The site on this YlxP-like protein from Clostridia poses a mixed chemical problem. Its strands offer aromatic side chains and backbone hydrogen-bonding groups, but a helix beside them carries glutamates and nearby loops carry arginines. A nanobody has to cover the nonpolar surface while compensating any polar group it strips of water.

The target sequence is: MNVGILKVEIYLGDTFSLKDKRSVVKSVIERLKGKLNLSVAEVERQDDLRFAVIGISCVSSSKTHADSQLESALNFLEEDGRFFVQNIEREVFSF

The starting nanobody is: QVQLVETGGGLVQPGGSLRLSCTASGFTVSYNAMNWVRQAPGKGLEWLSSIGPRSGKALYADSVKGRFTISRDNAKNTLYLQMNSLQPDDTAVYFCAKLGAVPDVELIEYWGQGTQVTVSS

Computed backbone of the complex, before any changes:
Amino acid sequence: MNVGILKVEIYLGDTFSLKDKRSVVKSVIERLKGKLNLSVAEVERQDDLRFAVIGISCVSSSKTHADSQLESALNFLEEDGRFFVQNIEREVFSF
Amino acid sequence: QVQLVETGGGLVQPGGSLRLSCTASGFTVSYNAMNWVRQAPGKGLEWLSSIGPRSGKALYADSVKGRFTISRDNAKNTLYLQMNSLQPDDTAVYFCAKLGAVPDVELIEYWGQGTQVTVSS
């Protein structure tokens, strides 16, 4: 069994209200879950209006498929125009 | 043993151009947002530009937007800053840096010794 994990820090800018941040983060999480079938949550810095940290995981019988799912999540996040991806931590491991 | 080494600084006339380079070792520039910051004489640090991991999307401070271009060569583990239309107010020590939070210059994780840029008529 292979597990893919991904932690992505995004910068939302200085013009966001808490309402605007929650809306963007919720939209990102829902679309990652729905379109890519990933487990997704905001995992850090929930109280910081400038940032969000998104945690992502997947499970697969194939290490290559787990990697591909994380790659798809990164492409999805990087194509979104509402924020700037500033840090990526990722790993795929056998469990 | 992370090292960042800036080069390419020098003396230039107003309106001139310089290209700064920053070579990283012990650290992969393509996995992190990388930044250029500067410190003018007697001033604090000023964030100038960031380039994102992987895709290389860029952000610029308003003071340099349209004049400066950040770029990266992943194979050489090197960050660049192309500076055009330089003015005396651009005189500073220029650093490449990894920030704990873009564009927060108070949260510098790694930076080099800097390279001096002097714009003088």
């Amino acid at each position: 069994m292979n597990v893919g994990i991904l932690k992505v820090e995004i910068y939302l800018g200085d013009t966001f209200s808490l309402k605007d941040k929650r809306s963007v983060v919720k939209s990102v999480i829902e679309r990652l879950k729905g379109k890519l079938n990933l487990s997704v949550a905001e995992v850090e810095r929930q109280d910081d209006l400038r940032f969000a940290v998104i945690g992502i995981s997947c499970v697969s019988s194939s290490k290559t498929h787990a990697d591909s799912q994380l790659e798809s999540a990164l492409n999805f996040l990087e194509e979104d125009g509402r924020f700037f991806v500033q840090n990526i931590e990722r790993e795929v491991f056998s469990f | 043993q992370v090292q960042l080494v800036e080069t390419g600084g020098g003396l230039v006339q107003p309106g001139g151009s310089l290209r700064l380079s920053c070579t990283a070792s012990g650290f992969t520039v393509s996995y992190n947002a990388m930044n250029w910051v500067r410190q003018a004489p007697g001033k604090g640090l000023e964030w100038l530009s960031s380039i994102g991991p992987r895709s290389g999307k860029a952000l610029y401070a308003d003071s340099v937007k349209g004049r400066f271009t950040i770029s990266r060569d992943n194979a050489k583990n090197t960050l660049y800053l192309q500076m055009n239309s330089l003015q005396p107010d651009d005189t500073a020590v220029y650093f490449c840096a990894k920030l704990g939070a873009v564009p927060d210059v108070e949260l510098i994780e790694y930076w080099g010794q800097g390279t001096q840029v002097t714009v003088s008529s």

Every structure and outcome here comes from prediction, and none from measurement. Numbering is sequential along each chain and follows no antibody scheme. At the start, the binder's CDR1 pairs with the target strand at Q86, CDR2 spans that strand and the helix, and CDR3 reaches target Y11, R50 and F51. Each variant is made from the best design so far, the baseline.

The first variant combines S50F and P53Q in CDR2, where the serine rests on target F84 and the proline on V85, Q86 and I88. In silico, the pair should lower affinity for the target. No reliable arrangement of the complex emerges, so crowding by the larger side chains is only a guess, and neither can be blamed alone.

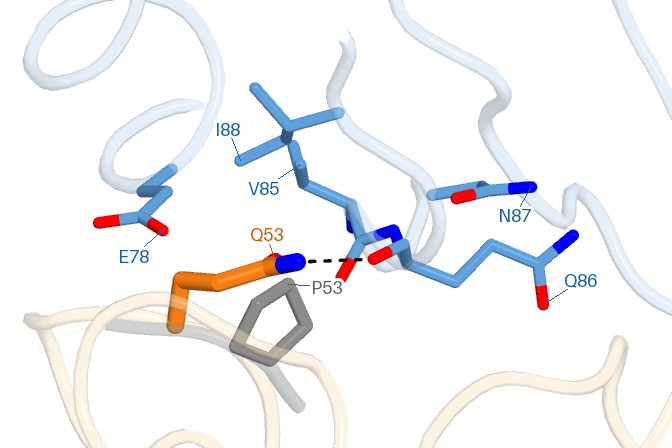
P53Q is shown near target V85, Q86 and I88, with the old side chain gray, the new one orange and target residues blue. In every panel, a dashed line is a polar contact in that particular model; the discussion ignores those that don't recur across predictions.

G52A adds a methyl group to a CDR2 glycine that only grazes target F84 and V85. The predicted grip on the target tightens, and G52A joins the baseline. The alanine sits against F84, although binder K57 loses its hydrogen bond to the backbone of target E78. The methyl probably fills a small gap beside the ring, and it may also stiffen the loop.

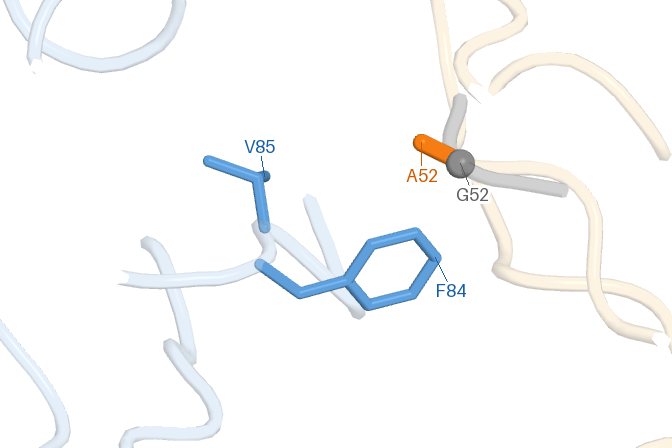
G52A is shown with target F84 and V85.

R54Y replaces a CDR2 arginine that forms salt bridges with target E71 and E78, hydrogen-bonds to N75 and lies along L74, E78 and I88, close to the like charge of R90. The complex is likely looser than the baseline. Tyrosine hydrogen-bonds to E71 and touches L74, and binder S55 gains a hydrogen bond to target E78, but neutral contacts presumably cannot replace two salt bridges.

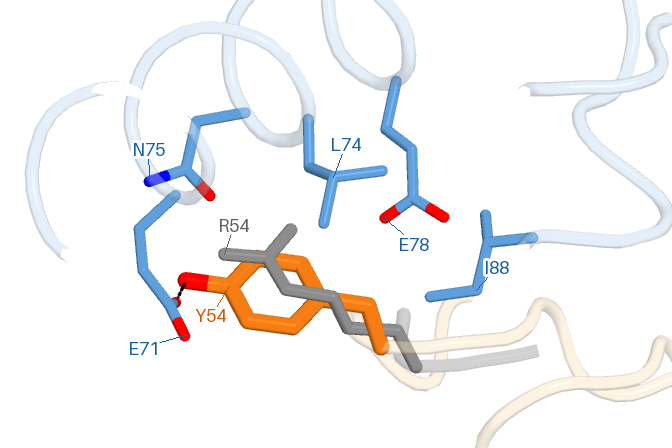
R54Y is shown with target E71, L74, N75 and E78.

R54Q with S55D changes the same arginine and the neighbouring serine, which leans on target E78. By calculation, these substitutions should lower affinity greatly. There is no dependable model to inspect, but removing a positive charge and adding a negative one beside two glutamates plausibly turns attraction into repulsion.

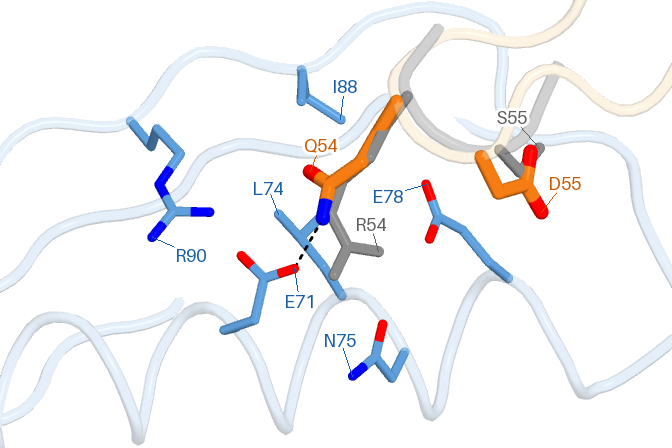
R54Q and S55D are shown with target E71, E78 and R90.

In CDR3, V102D replaces a valine that lies against target Q86 and bonds to it through the backbone. The modelled grip loosens. The aspartate gives up both contacts for a salt bridge with target R50, while binder N32 gains a hydrogen bond to target N87. The ion pair seems a poor trade for the valine's seat on the strand.

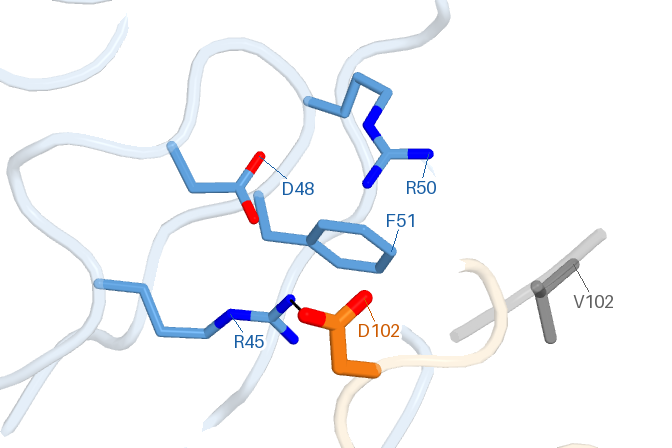
V102D is shown near target R45, R50 and F51, with the old binder laid onto the new pose.

S55Y puts an aromatic ring where the CDR2 serine meets target E78. The resulting complex is predicted to be looser than the baseline. Tyrosine still touches E78, and binder V102 even gains contact with target F84, so the contacts do not explain the decline.

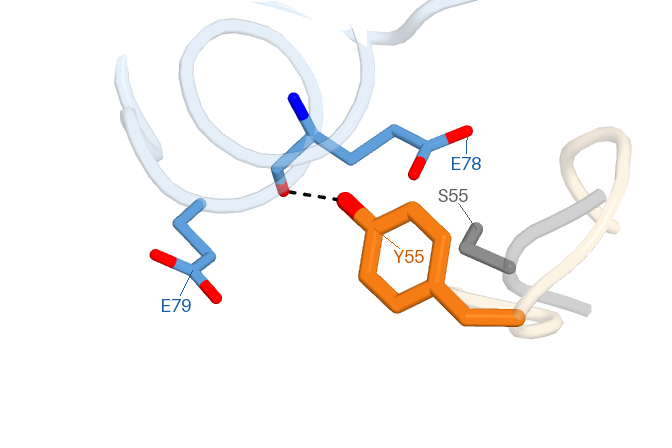
S55Y is shown with target E78 and E79.

A33I enlarges the CDR1 alanine that touches target Q86 and pairs with it backbone to backbone. In silico, this should lower affinity sharply. The binder cannot be placed with confidence, but I suspect that a beta-branched side chain fits badly where two main chains approach so closely.

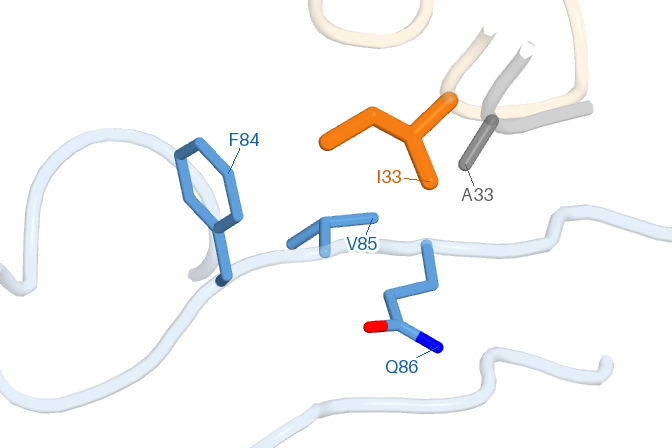
A33I is shown with target F84, V85 and Q86.

A101D and P103Q come together in CDR3, where the alanine touches target F51 and the proline Y11. The computed grip tightens a great deal, and both are carried forward. Binder D101 keeps the F51 contact and adds a salt bridge to target R45 and a hydrogen bond to Q86, despite the nearby acid E9. Binder Q103 stays on target Y11, joined by binder L59 and V102, though the backbone bond from A33 and the salt bridge from D104 to target R50 are lost. The aspartate's polar contacts are an attractive explanation, but removing the proline may also let the loop settle differently.

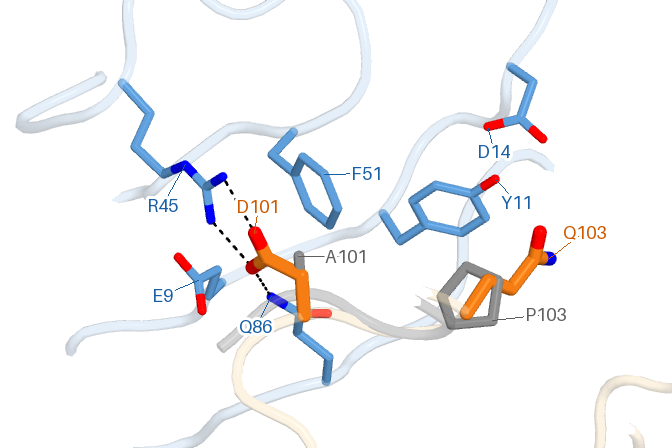
A101D and P103Q are shown with target E9, Y11, R45, F51 and Q86.

R54K keeps the positive charge of the arginine that spans target E71 and E78 and bonds to N75. The complex is expected to be far looser than the baseline. Lysine retains the salt bridge to E71 but loses the one to E78, along with the N75 and I88 contacts. Charge alone appears insufficient: the broad guanidinium group can serve several partners at once in a way that a single amine cannot.

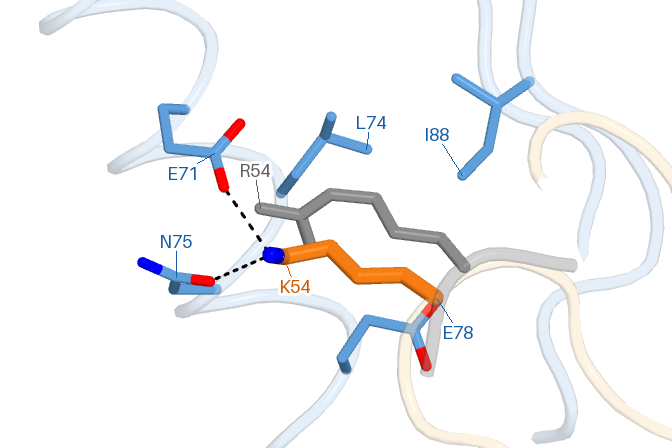
R54K is shown with target E71, N75, E78 and I88.

V29F enlarges a CDR1 residue that has no persistent contact with the target. The predicted grip tightens, so V29F enters the baseline. The phenylalanine makes no lasting contact either, but binder Y31 now pairs its backbone with target I88 and lies against I88 and R90, while a few contacts with target Q86 and E78 lapse. The effect is probably indirect, through the shape of CDR1.

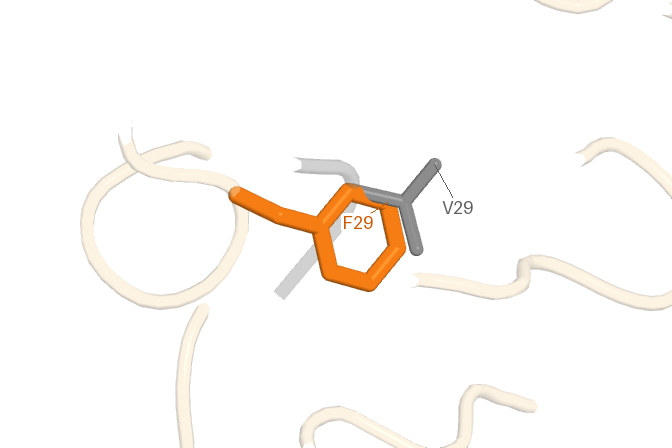
V29F is shown with no target residue close enough to draw.

V102S puts a small polar residue in place of the valine, which now touches target Y11 and F84 and keeps its backbone bond to Q86. In silico, it should lower affinity. Serine preserves that bond and adds another to Q86, but leaves both aromatic rings. As with aspartate here, a polar contact apparently fails to repay lost nonpolar packing.

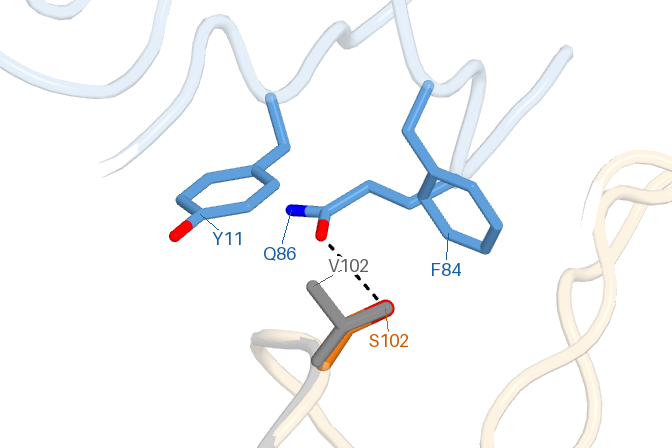
V102S is shown with target Y11, F84 and Q86.

A52F with D101L alters both the alanine on target F84 and the aspartate that engages target R45, F51 and Q86. The modelled grip loosens. Phenylalanine reaches target Y11, F84 and Q86, but binder A33 and S50 lose their hold on F84. Leucine touches target Y11, R50 and F51 without the aspartate's salt bridge or hydrogen bond. Crowding at one position, lost polar pairing at the other, or both could be responsible.

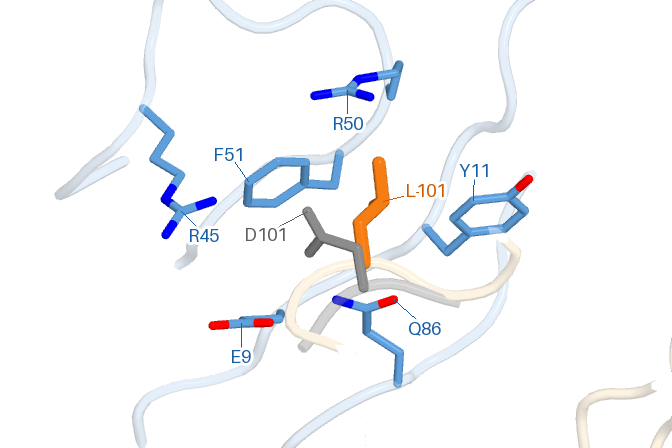
D101L is shown with target Y11, R45, R50 and F51.

A33V is paired with I51D. The alanine now contacts target F84 and Q86, with its backbone bond restored, while the CDR2 isoleucine only brushes F84. The predicted complex is much looser than the baseline. Both positions keep their contacts, and binder K57 shifts its hydrogen bonds from the backbone of target G81 and F83 to that of E78 and D80, which hardly explains so large a drop. Residue 51 usually points into a nanobody's body, so a charge there may disturb CDR2, though branching at 33 could also contribute.

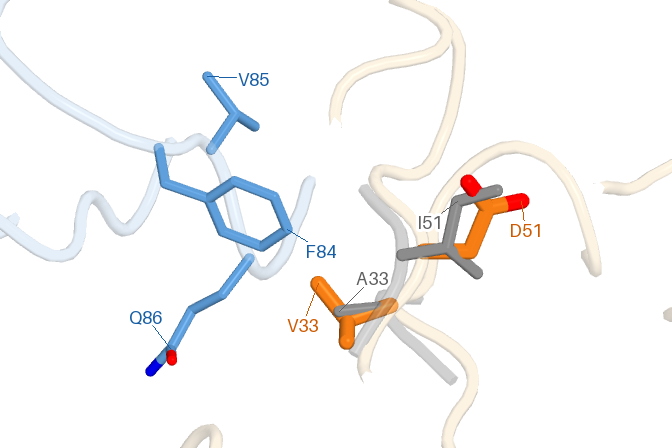
A33V and I51D are shown with target F84, V85 and Q86.

D101W exchanges only the aspartate, with its salt bridge to target R45 and hydrogen bond to Q86, for a large aromatic. By calculation, this should lower affinity. Tryptophan lies against target R45, F51 and Q86 but makes neither polar interaction, suggesting that this spot values the carboxylate above bulk.

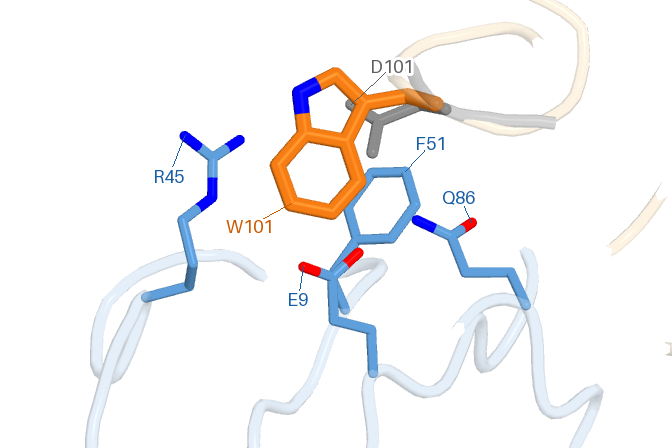
D101W is shown with target E9, R45, F51 and Q86.

I51Y with K57H changes the isoleucine at the fringe of target F84 and the lysine that rests on that ring while bonding to the backbone of G81 and F83. The grip is expected to loosen. Tyrosine remains marginal to the interface, and histidine keeps F84 but neither hydrogen bond. Histidine may be too short to reach the loop, although a cost from the tyrosine cannot be excluded.

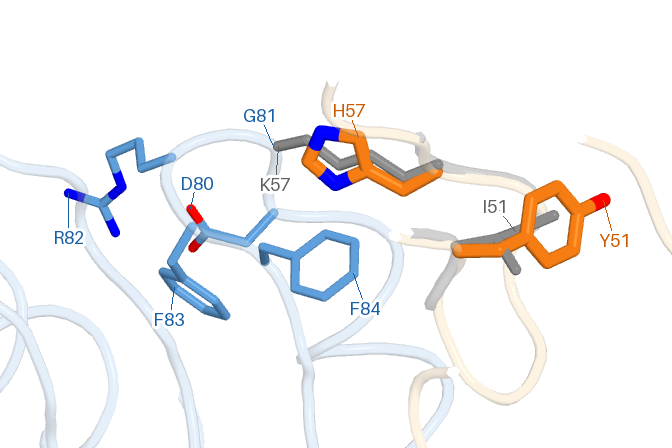
K57H and I51Y are shown with target G81, F83 and F84.

P53L and D101N replace the proline on target V85 and I88 and the aspartate paired with target R45. The modelled complex is likely looser than the baseline. Leucine adds contact with target Q86, but binder S50 comes off target F84 and binder R54 off target I88. Asparagine holds R45 by a hydrogen bond only and loses the bond to Q86. Either a disturbed CDR2 or the missing charge could account for the result.

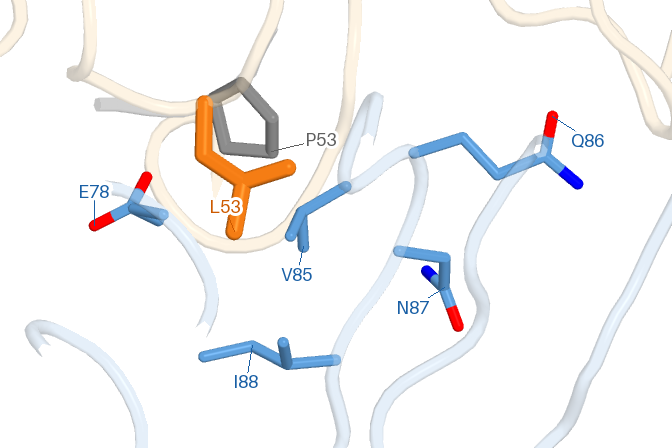
P53L is shown with target V85, Q86 and I88.

The best design of the series carries V29F, G52A, A101D and P103Q. It ranks far above the start in predicted binding, and its interface is modelled with confidence.

Its sequence is: QVQLVETGGGLVQPGGSLRLSCTASGFTFSYNAMNWVRQAPGKGLEWLSSIAPRSGKALYADSVKGRFTISRDNAKNTLYLQMNSLQPDDTAVYFCAKLGDVQDVELIEYWGQGTQVTVSS

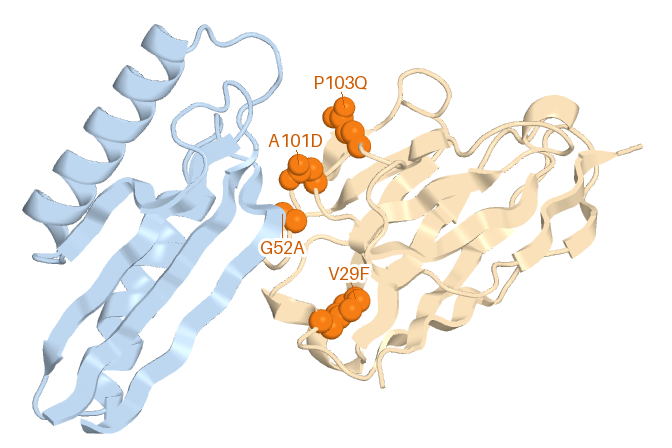
The final complex is shown with the target pale blue, the binder pale orange and side chains that differ from the start as orange spheres.

The predictions favor a binder that pairs its backbone with the target strand, through Y31 to target I88 and A33 to target Q86, with phenylalanine at 29 apparently supporting CDR1. Around target F84 and V85 they favor the compact binder residues A33, S50, A52 and P53, with nonpolar L59 and V102 covering target Y11 and F84. Charged side chains flank this centre: arginine specifically at 54 for target E71 and E78, aspartate at 101 for target R45, and probably lysine at 57 for the target's loop backbone.

They argue against replacing the binder's R54 even with lysine, putting bulk at 33 or 55, trading the carboxylate at 101 for a large hydrophobe, or making 102 polar. Larger residues at 50, 52 and 53 and acids at 51 and 55 also look unfavorable, though that evidence comes only from paired substitutions.